# Nanobody substitutions at a helical patch on an HxlR-type protein

The site posed the problem of gripping a small, largely nonpolar patch of helix. A proline, a leucine, a phenylalanine and a threonine offered surface to bury, while the glutamine, serine and lysine around them would give up contact with water if covered. The target was a bacterial HTH hxlR-type domain-containing protein, and the binder was a 112-residue nanobody. All structures and binding effects described here were computed, not measured.

Target sequence: MKDFFFVCPVETTLNLIGNKWKFLIIRDLLQGTKRFGELKKSIGASKNQSISQNVLTQNLRELEEAKLITRKVYAEVPPRVEYSLTPLGFTLQSVLTSLESWGRSYQNL

Starting nanobody: EVQLVESGGGLVQAGGSLRLSCVASGITEPLKLQAWYRQPPGNERDWVATILGDITSYADSVKGRFTVSRDNAKNTLYLQMNSLEPEDTATYYCWDEKNDIWGQGTLVTVSS

Predicted structure:
């Protein structure tokens, strides 16, 4: 059966990054390379709400599959794992800025 | 085989300007997602700017001073660097997402 649906560009974006955890991960990685624990801490601090290890792991995998982040493993004992935005991931900077600006305005109503 | 060649680096005094070029050869379609990185002496390679179609993004340290652009007819990526500071001293590399390749780099030295 042939798919007759055209995916609109907004829907493409939402399918890739359309939950709050992914935006918070991207926000924090715009500040530089982070380790898992650093991300878990910084995301939790903003809402007085912690993200579970399993939820963070799954969101990082999905962002990596979308080619928005890279995961680098250093051969150490124990292994050091770092996450960074890709060049594609950095293009979301303006999207995140617009979301933040609109959200701040809404909070001030 | 796809290759990227950077040029335009050199020695410049603080406050000066340079324009870097990155020429792509061996391509069959215009490149879309490209980036500039730089490696300061003794440091790791840092992201500088990305271009994806009409979308551009910049590291905070260069925002307002650097402009990335591309001329698809010439298969050339540009980095216009204005108001250069000694901290901008680095080897500058272009990168192409489609082929996941880097150029050889071009050295920029900014003297005070």
């Amino acid at each position: 059966m042939k798919d007759f649906f055209f995916v609109c560009p907004v829907e493409t974006t939402l399918n890739l990054i359309g939950n709050k955890w992914k935006f918070l991960i991207i926000r924090d990685l715009l500040q530089g390379t982070k380790r898992f624990g650093e991300l878990k801490k910084s995301i939790g601090a903003s809402k007085n709400q912690s993200i579970s290890q399993n939820v963070l792991t799954q969101n990082l995998r999905e962002l990596e599959e979308a080619k928005l982040i890279t995961r680098k493993v250093y051969a150490e004992v124990p292994p050091r794992v770092e996450y960074s935005l890709t060049p594609l991931g950095f293009t979301l900077q303006s999207v995140l800025t617009s979301l933040e600006s609109w959200g701040r305005s809404y909070q001030n109503l | 085989e796809v290759q990227l060649v950077e040029s335009g680096g050199g020695l410049v005094q603080a406050g000066g300007s340079l324009r870097l070029s990155c020429v792509a050869s061996g391509i069959t379609e215009p490149l879309k997602l490209q980036a500039w990185y730089r490696q300061p002496p003794g440091n790791e390679r840092d992201w500088v700017a990305t271009i994806l179609g009409d979308i551009t993004s910049y590291a905070d340290s260069v925002k307002g001073r650097f402009t990335v652009s591309r001329d698809n007819a010439k298969n050339t990526l540009y980095l216009q660097m204005n108001s250069l500071e000694p901290e901008d001293t680095a080897t500058y590399y272009c990168w192409d997402e489609k082929n996941d390749i880097w150029g050889q780099g071009t050295l920029v030295t900014v003297s005070s």

Numbering ran sequentially along each chain, without an antibody scheme. K67, in a loop, and residues 87 to 94 belonged to the target; all other numbered residues belonged to the nanobody. Initially, A35, Y37, T50 and W95 surrounded target P87, L33 lay against L88, W47 and S57 met F90, and T50 and I55 covered T91. Each mutant was built from and compared with the best design so far, called the reference.

## CDR2 against the target helix

S57A removed a CDR2 hydroxyl from a residue that hydrogen-bonded to the backbone of target F90. Predicted binding was improved, and this mutant became the reference. The alanine rested against F90 and Q93, suggesting that a compact nonpolar contact was worth more here than the hydrogen bond.

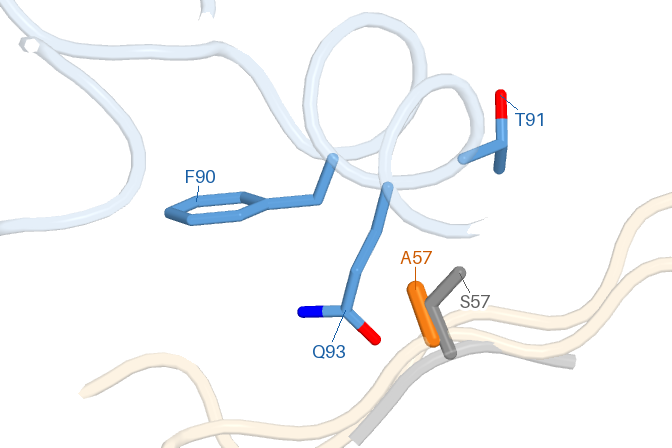
S57A is shown beside target F90, T91 and Q93, with the old side chain gray, the new one orange and target residues blue. Throughout, dashed lines are the polar contacts of just the one model drawn; the text follows the consensus of the predictions, so the two can differ.

E29G+L52F changed a CDR1 glutamate with no steady target contact and a CDR2 leucine that touched T91. The pair was predicted to boost binding and was carried forward. F52 spanned L88 and T91, A57 gained contact with T91, and G29 stayed off the interface. The broader aromatic surface was the likelier cause, although neither substitution was tested alone.

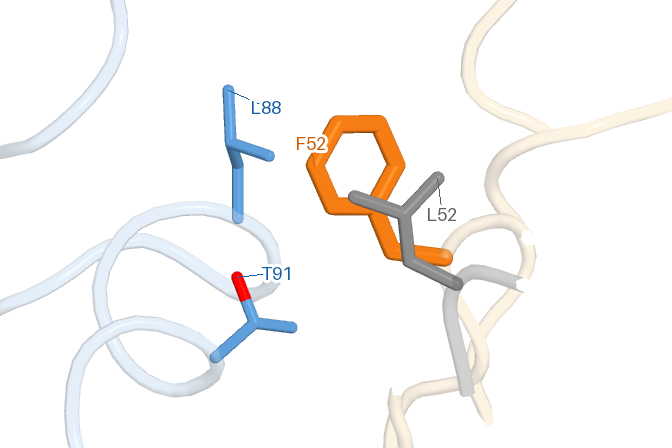
L52F is shown with target L88 and T91.

## The helix face and the neighbouring loop

L33V+I55H+A57Q+W95F replaced side chains lying against L88, T91, F90/T91 and P87, respectively. Predicted binding was greatly reduced. V33 reached both P87 and L88 and F95 stayed on P87, but H55 left T91 and only grazed S94, while Q57 exchanged F90 for Q93. Putting polar groups in place of nonpolar cover on the helix may have been the main cost.

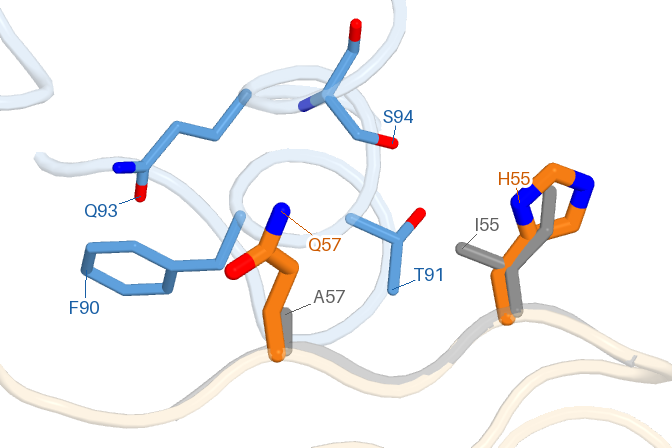
A57Q and I55H are shown with target F90, T91, Q93 and S94.

F52L+E97R removed the ring spanning L88 and T91, along with a CDR3 glutamate that formed a salt bridge with target K67. This combination was predicted to diminish binding sharply. L52 held only T91, A57 shifted from T91 toward Q93, and R97 skimmed K67 and L88. Lost packing and a positive charge beside the target lysine could both have contributed.

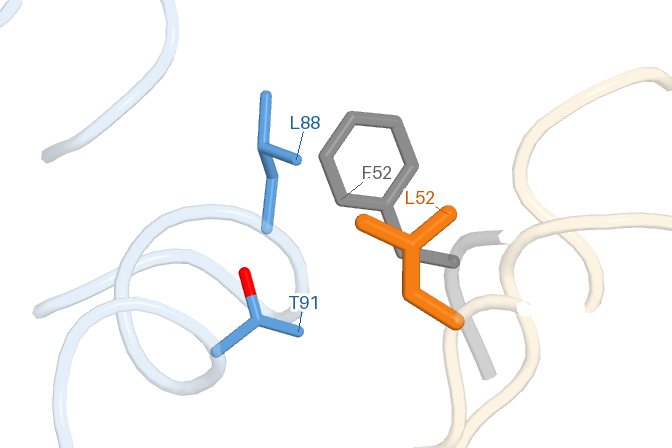
F52L is shown with target L88 and T91.

## CDR2 and the adjoining positions

T50D+F52M+Y58F+W95F included a threonine that hydrogen-bonded to the P87 backbone and touched P87 and T91. It also replaced F52 on L88 and T91, Y58 at the edge of Q93, and W95 on P87. Predicted binding fell steeply, and no reliable bound arrangement emerged. Burying an aspartate beside the proline was one plausible penalty among the four changes.

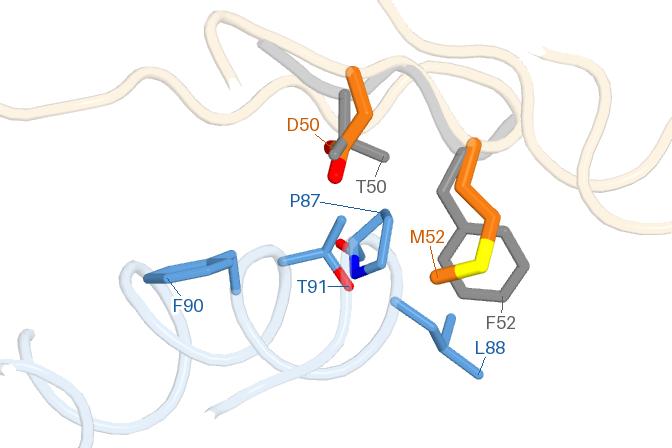
T50D and F52M are shown with target P87, L88, F90 and T91, with the mutant overlaid on the reference pose.

T50S+F52I+A57L+Y58P altered the CDR2 residues facing P87, L88, F90, T91 and, marginally, Q93. The mutant was far weaker in predicted binding and could not be placed on the target with confidence. Serine kept a hydroxyl but lacked threonine's methyl group, leucine added bulk at 57, and proline could have distorted the strand. These effects could not be separated.

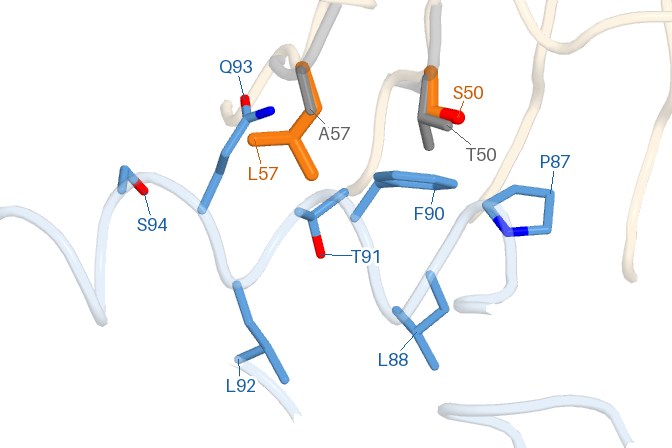
A57L and T50S are shown along target residues P87 to S94, with the mutant superposed on the reference pose.

L33F+Y58I exchanged the leucine on target L88 and the tyrosine that brushed Q93. Predicted binding was reduced. F33 still lay against L88, but I58 had no steady contact and A35 lost P87. The ring may have displaced its CDR1 neighbour, or the change at 58 may have shifted the fit.

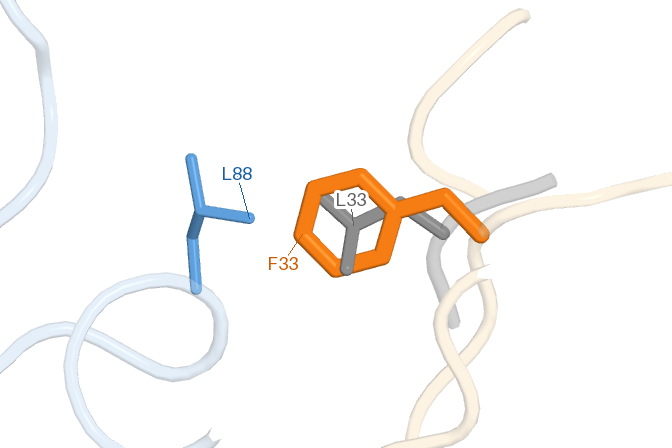
L33F is shown with target L88.

L33G+F52Y+A57I changed both side chains covering L88, as well as the alanine on F90 and T91. A large loss of binding was predicted, with no dependable pose. Glycine offered no side chain to L88, tyrosine added a hydroxyl near a nonpolar contact, and isoleucine needed more room than alanine, so several causes were possible.

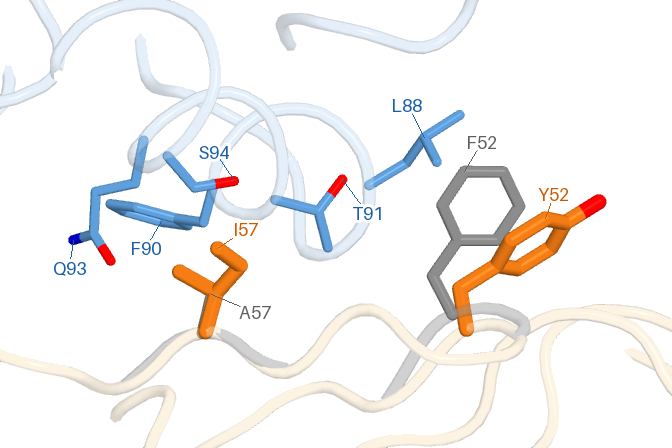
F52Y and A57I are shown with target L88, F90, T91, Q93 and S94, with the mutant laid over the reference pose.

Q34M+F52L+A57T combined a change at a glutamine lacking steady contact with changes to the two residues that together covered L88, F90 and T91. Predicted binding was much reduced, and the docking became uncertain. Leucine at 52 had already failed to reach L88 in other designs, and a branched side chain at 57 may have compounded that loss.

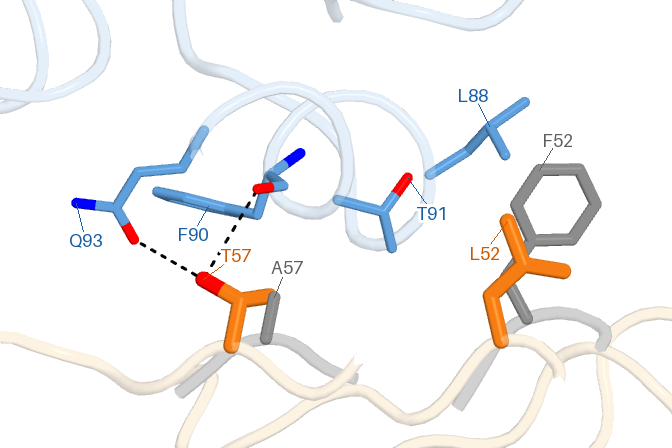
A57T and F52L are shown with target L88, F90, T91 and Q93.

A57I+Y58M replaced the alanine against F90 and T91 and its neighbour at the fringe of Q93. The pair was predicted to diminish binding severely and gave no well-defined complex. Because Y58 made so little contact, crowding by isoleucine seemed the more likely explanation.

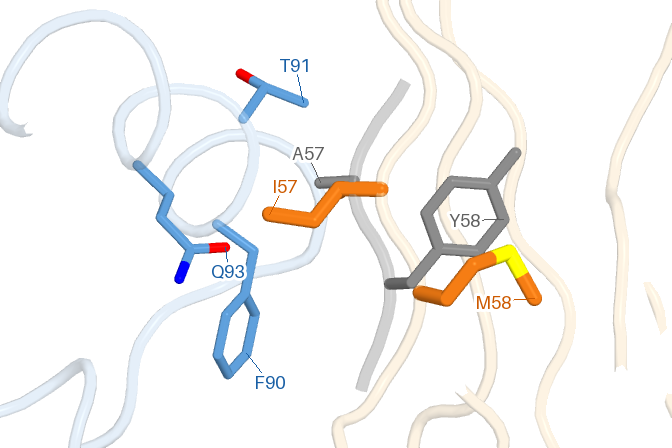
A57I and Y58M are shown with target F90, T91 and Q93.

L33I+F52V+Y58V put beta-branched side chains at positions that had touched L88, L88/T91 and, faintly, Q93. Here predicted binding dropped a long way. I33 kept L88 and V58 remained marginal, but V52 reached only L88, and A57 lost F90. Valine was probably too short to bridge two target residues as phenylalanine had.

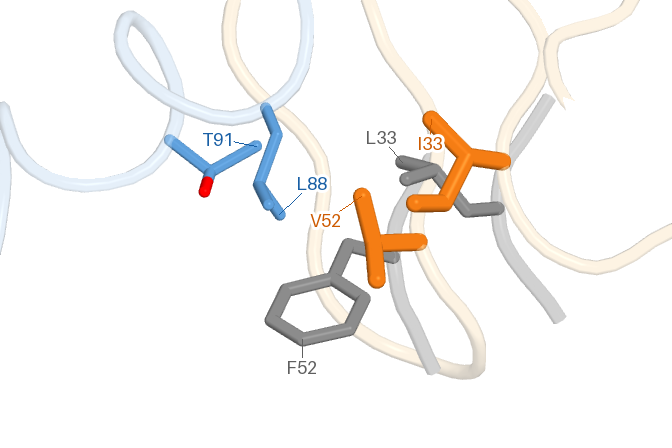
F52V and L33I are shown with target L88 and T91.

A57Y alone replaced the methyl group nestled against F90 and T91. Predicted binding was greatly reduced, and no trustworthy pose remained. This isolated change suggested that the space against the helix was too shallow for a large side chain, consistent with the earlier mutants that enlarged position 57.

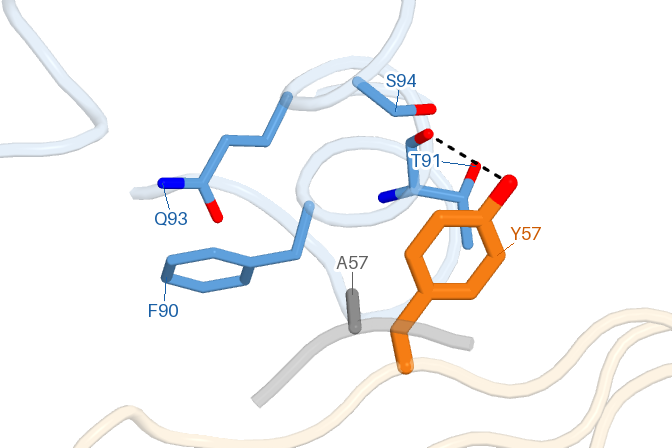
A57Y is shown with target F90, T91, Q93 and S94.

G29E+F52L+A57V+N99H changed two residues without steady contacts, G29 and N99, together with F52 on L88/T91 and A57 on F90/T91. The set was predicted to diminish binding markedly, and its placement was unresolved. It undid the earlier favourable pair at 29 and 52 and also enlarged 57, either of which might have accounted for the loss.

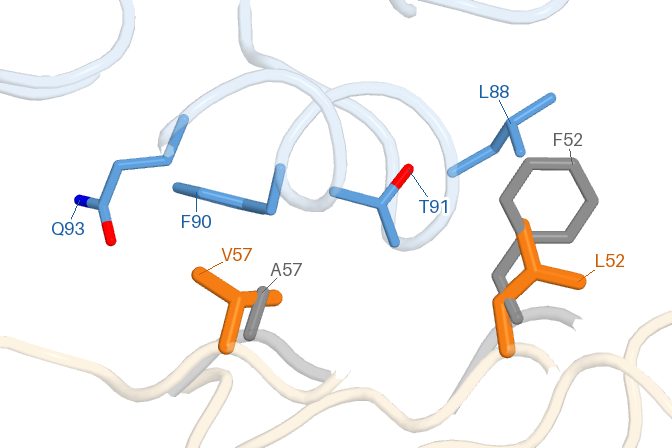
A57V and F52L are shown with target L88, F90, T91 and Q93.

## The polar rim

Y58F+E97D+N99Y altered the tyrosine grazing Q93, the glutamate paired with K67, and an asparagine without steady contact. Predicted binding was improved, making this the new reference. F58 formed a hydrogen bond to Q93 through its backbone, neither D97 nor Y99 held a steady contact, and A57 lost F90. The contacts did not clearly explain the gain, but the salt bridge was evidently dispensable in this combination.

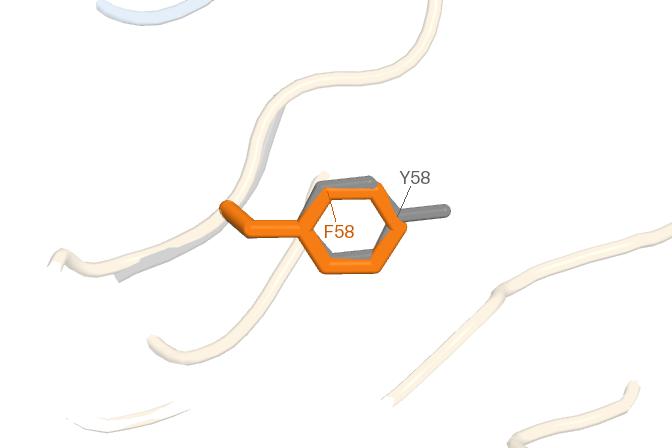
Y58F is shown, with no target residue near enough to be drawn.

## CDR1 beside target P87 and L88

A35V+G53N enlarged an alanine lying on P87 and a CDR2 glycine with no steady contact. The pair was predicted to diminish binding and was not retained. V35 stayed on P87, N53 made no steady contact, and A57 regained F90, but Y37 lost P87 and the F58 hydrogen bond to Q93 disappeared. Either extra bulk at 35 or lost glycine flexibility could have shifted the interface.

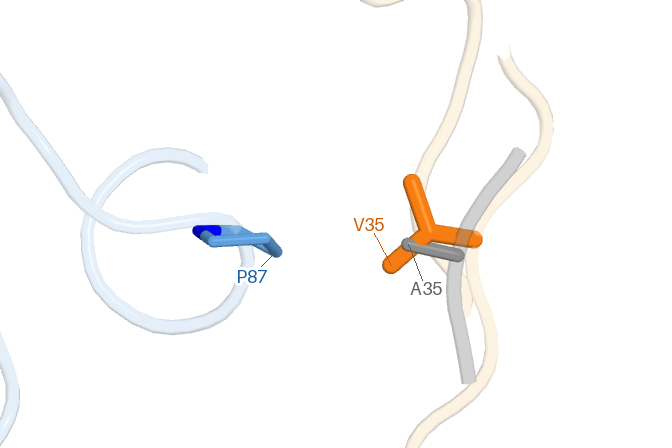
A35V is shown with target P87.

K32I+L33Y+A35V+F58Y replaced a lysine without steady contact, the leucine on L88, the alanine on P87 and the phenylalanine whose backbone bonded to Q93. Together they were predicted to boost binding, and all four entered the reference. Y33 lay against L88 and hydrogen-bonded to its backbone, V35 touched P87, and A57 recovered F90. W95 lost P87, and neither I32 nor Y58 made steady contact. The dual role of Y33 was a plausible source of the gain, while A35V, now seen in both outcomes, could not be judged separately.

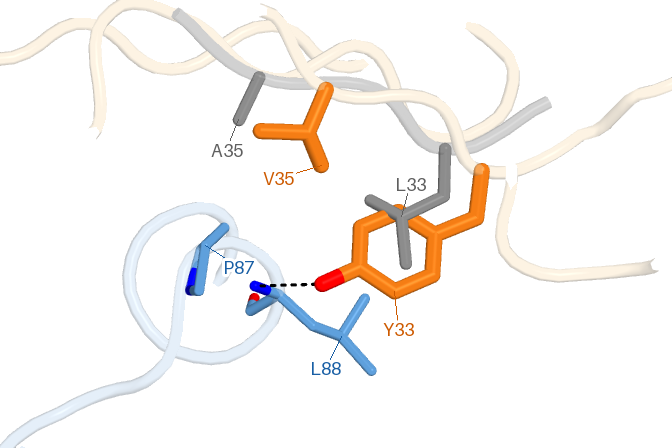
L33Y and A35V are shown with target P87 and L88.

Y33R alone replaced the tyrosine that both covered L88 and bonded to its backbone. Predicted binding was drastically reduced, leaving no credible pose. Arginine could donate hydrogen bonds, but its charged, flexible side chain was probably a poor match for the leucine surface.

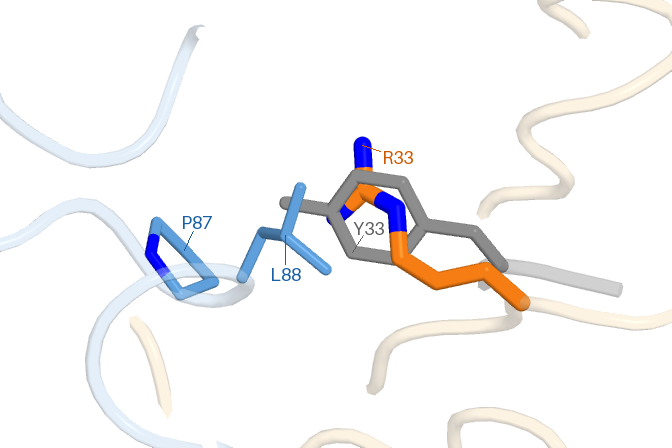
Y33R is shown with target P87 and L88.

Y33I exchanged the same tyrosine, with its two kinds of contact to L88, for an aliphatic residue. Predicted binding was reduced, though less than with arginine. I33 kept the packing on L88 but lost the hydrogen bond. Nonpolar contact thus seemed to preserve the pose, with the tyrosine ring and hydroxyl adding to it.

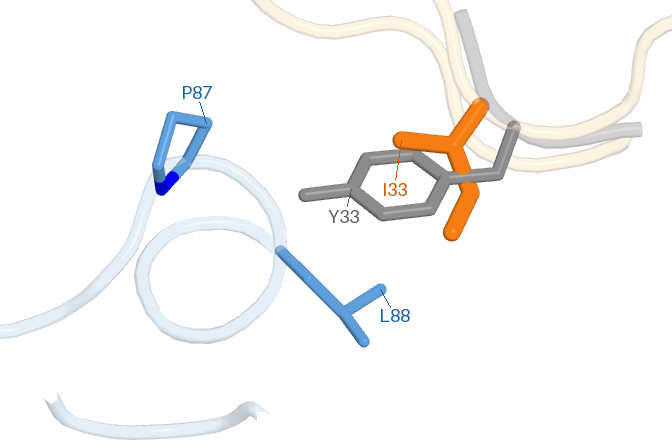
Y33I is shown with target P87 and L88.

## CDR2 along the helix backbone

T50Y+A57S+D97E changed the threonine that bonded to the P87 backbone and touched P87 and T91, the alanine on F90 and T91, and an aspartate just within reach of K67. The mutant was predicted to diminish binding heavily and had no convincing pose. Serine at 57 and glutamate at 97 had both been compatible with a defined complex in the starting design, which pointed to the bulk of Y50 as the likeliest cause.

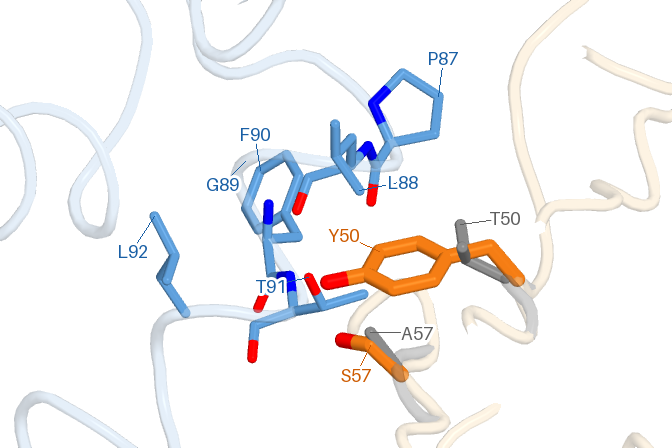
T50Y and A57S are shown along target residues P87 to L92, with the mutant superposed on the reference pose.

## What the target wants from a binder

The best design was the reference established by K32I+L33Y+A35V+F58Y. It differed from the start by E29G+K32I+L33Y+A35V+L52F+S57A+E97D+N99Y, had a confidently modelled interface, and was predicted to bind far better than the starting nanobody.

Final nanobody: EVQLVESGGGLVQAGGSLRLSCVASGITGPLIYQVWYRQPPGNERDWVATIFGDITAYADSVKGRFTVSRDNAKNTLYLQMNSLEPEDTATYYCWDDKYDIWGQGTLVTVSS

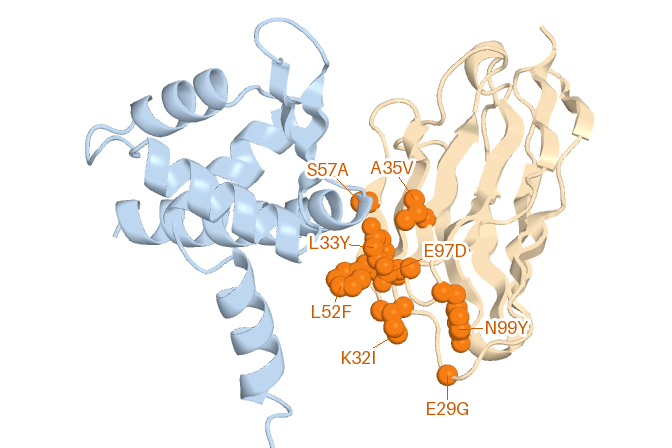
The whole final complex is shown with the target pale blue, the nanobody pale orange and the side chains that differ from the start as orange spheres.

The predictions favoured close, mostly nonpolar cover of target P87, L88, F90 and T91, supported by hydrogen bonds to the target backbone. Single substitutions gave the clearest evidence at two nanobody positions. Position 33 preferred tyrosine, which covered L88 and bonded to its backbone, over isoleucine and especially arginine. Position 57 preferred alanine against F90 and T91, and every mutant with a larger residue there had much lower predicted binding.

Evidence from combined substitutions favoured phenylalanine at 52 to span L88 and T91, and threonine at 50 to fit against P87 and T91 while bonding to the P87 backbone. V35 on P87, framework W47 on P87 and F90, and I55 on T91 completed the interface, although their individual contributions were not established. Steady contacts with K67 and Q93 appeared optional. The predictions argued against bulk at 57, replacement of T50 or F52, and charged side chains facing the nonpolar centre of the patch.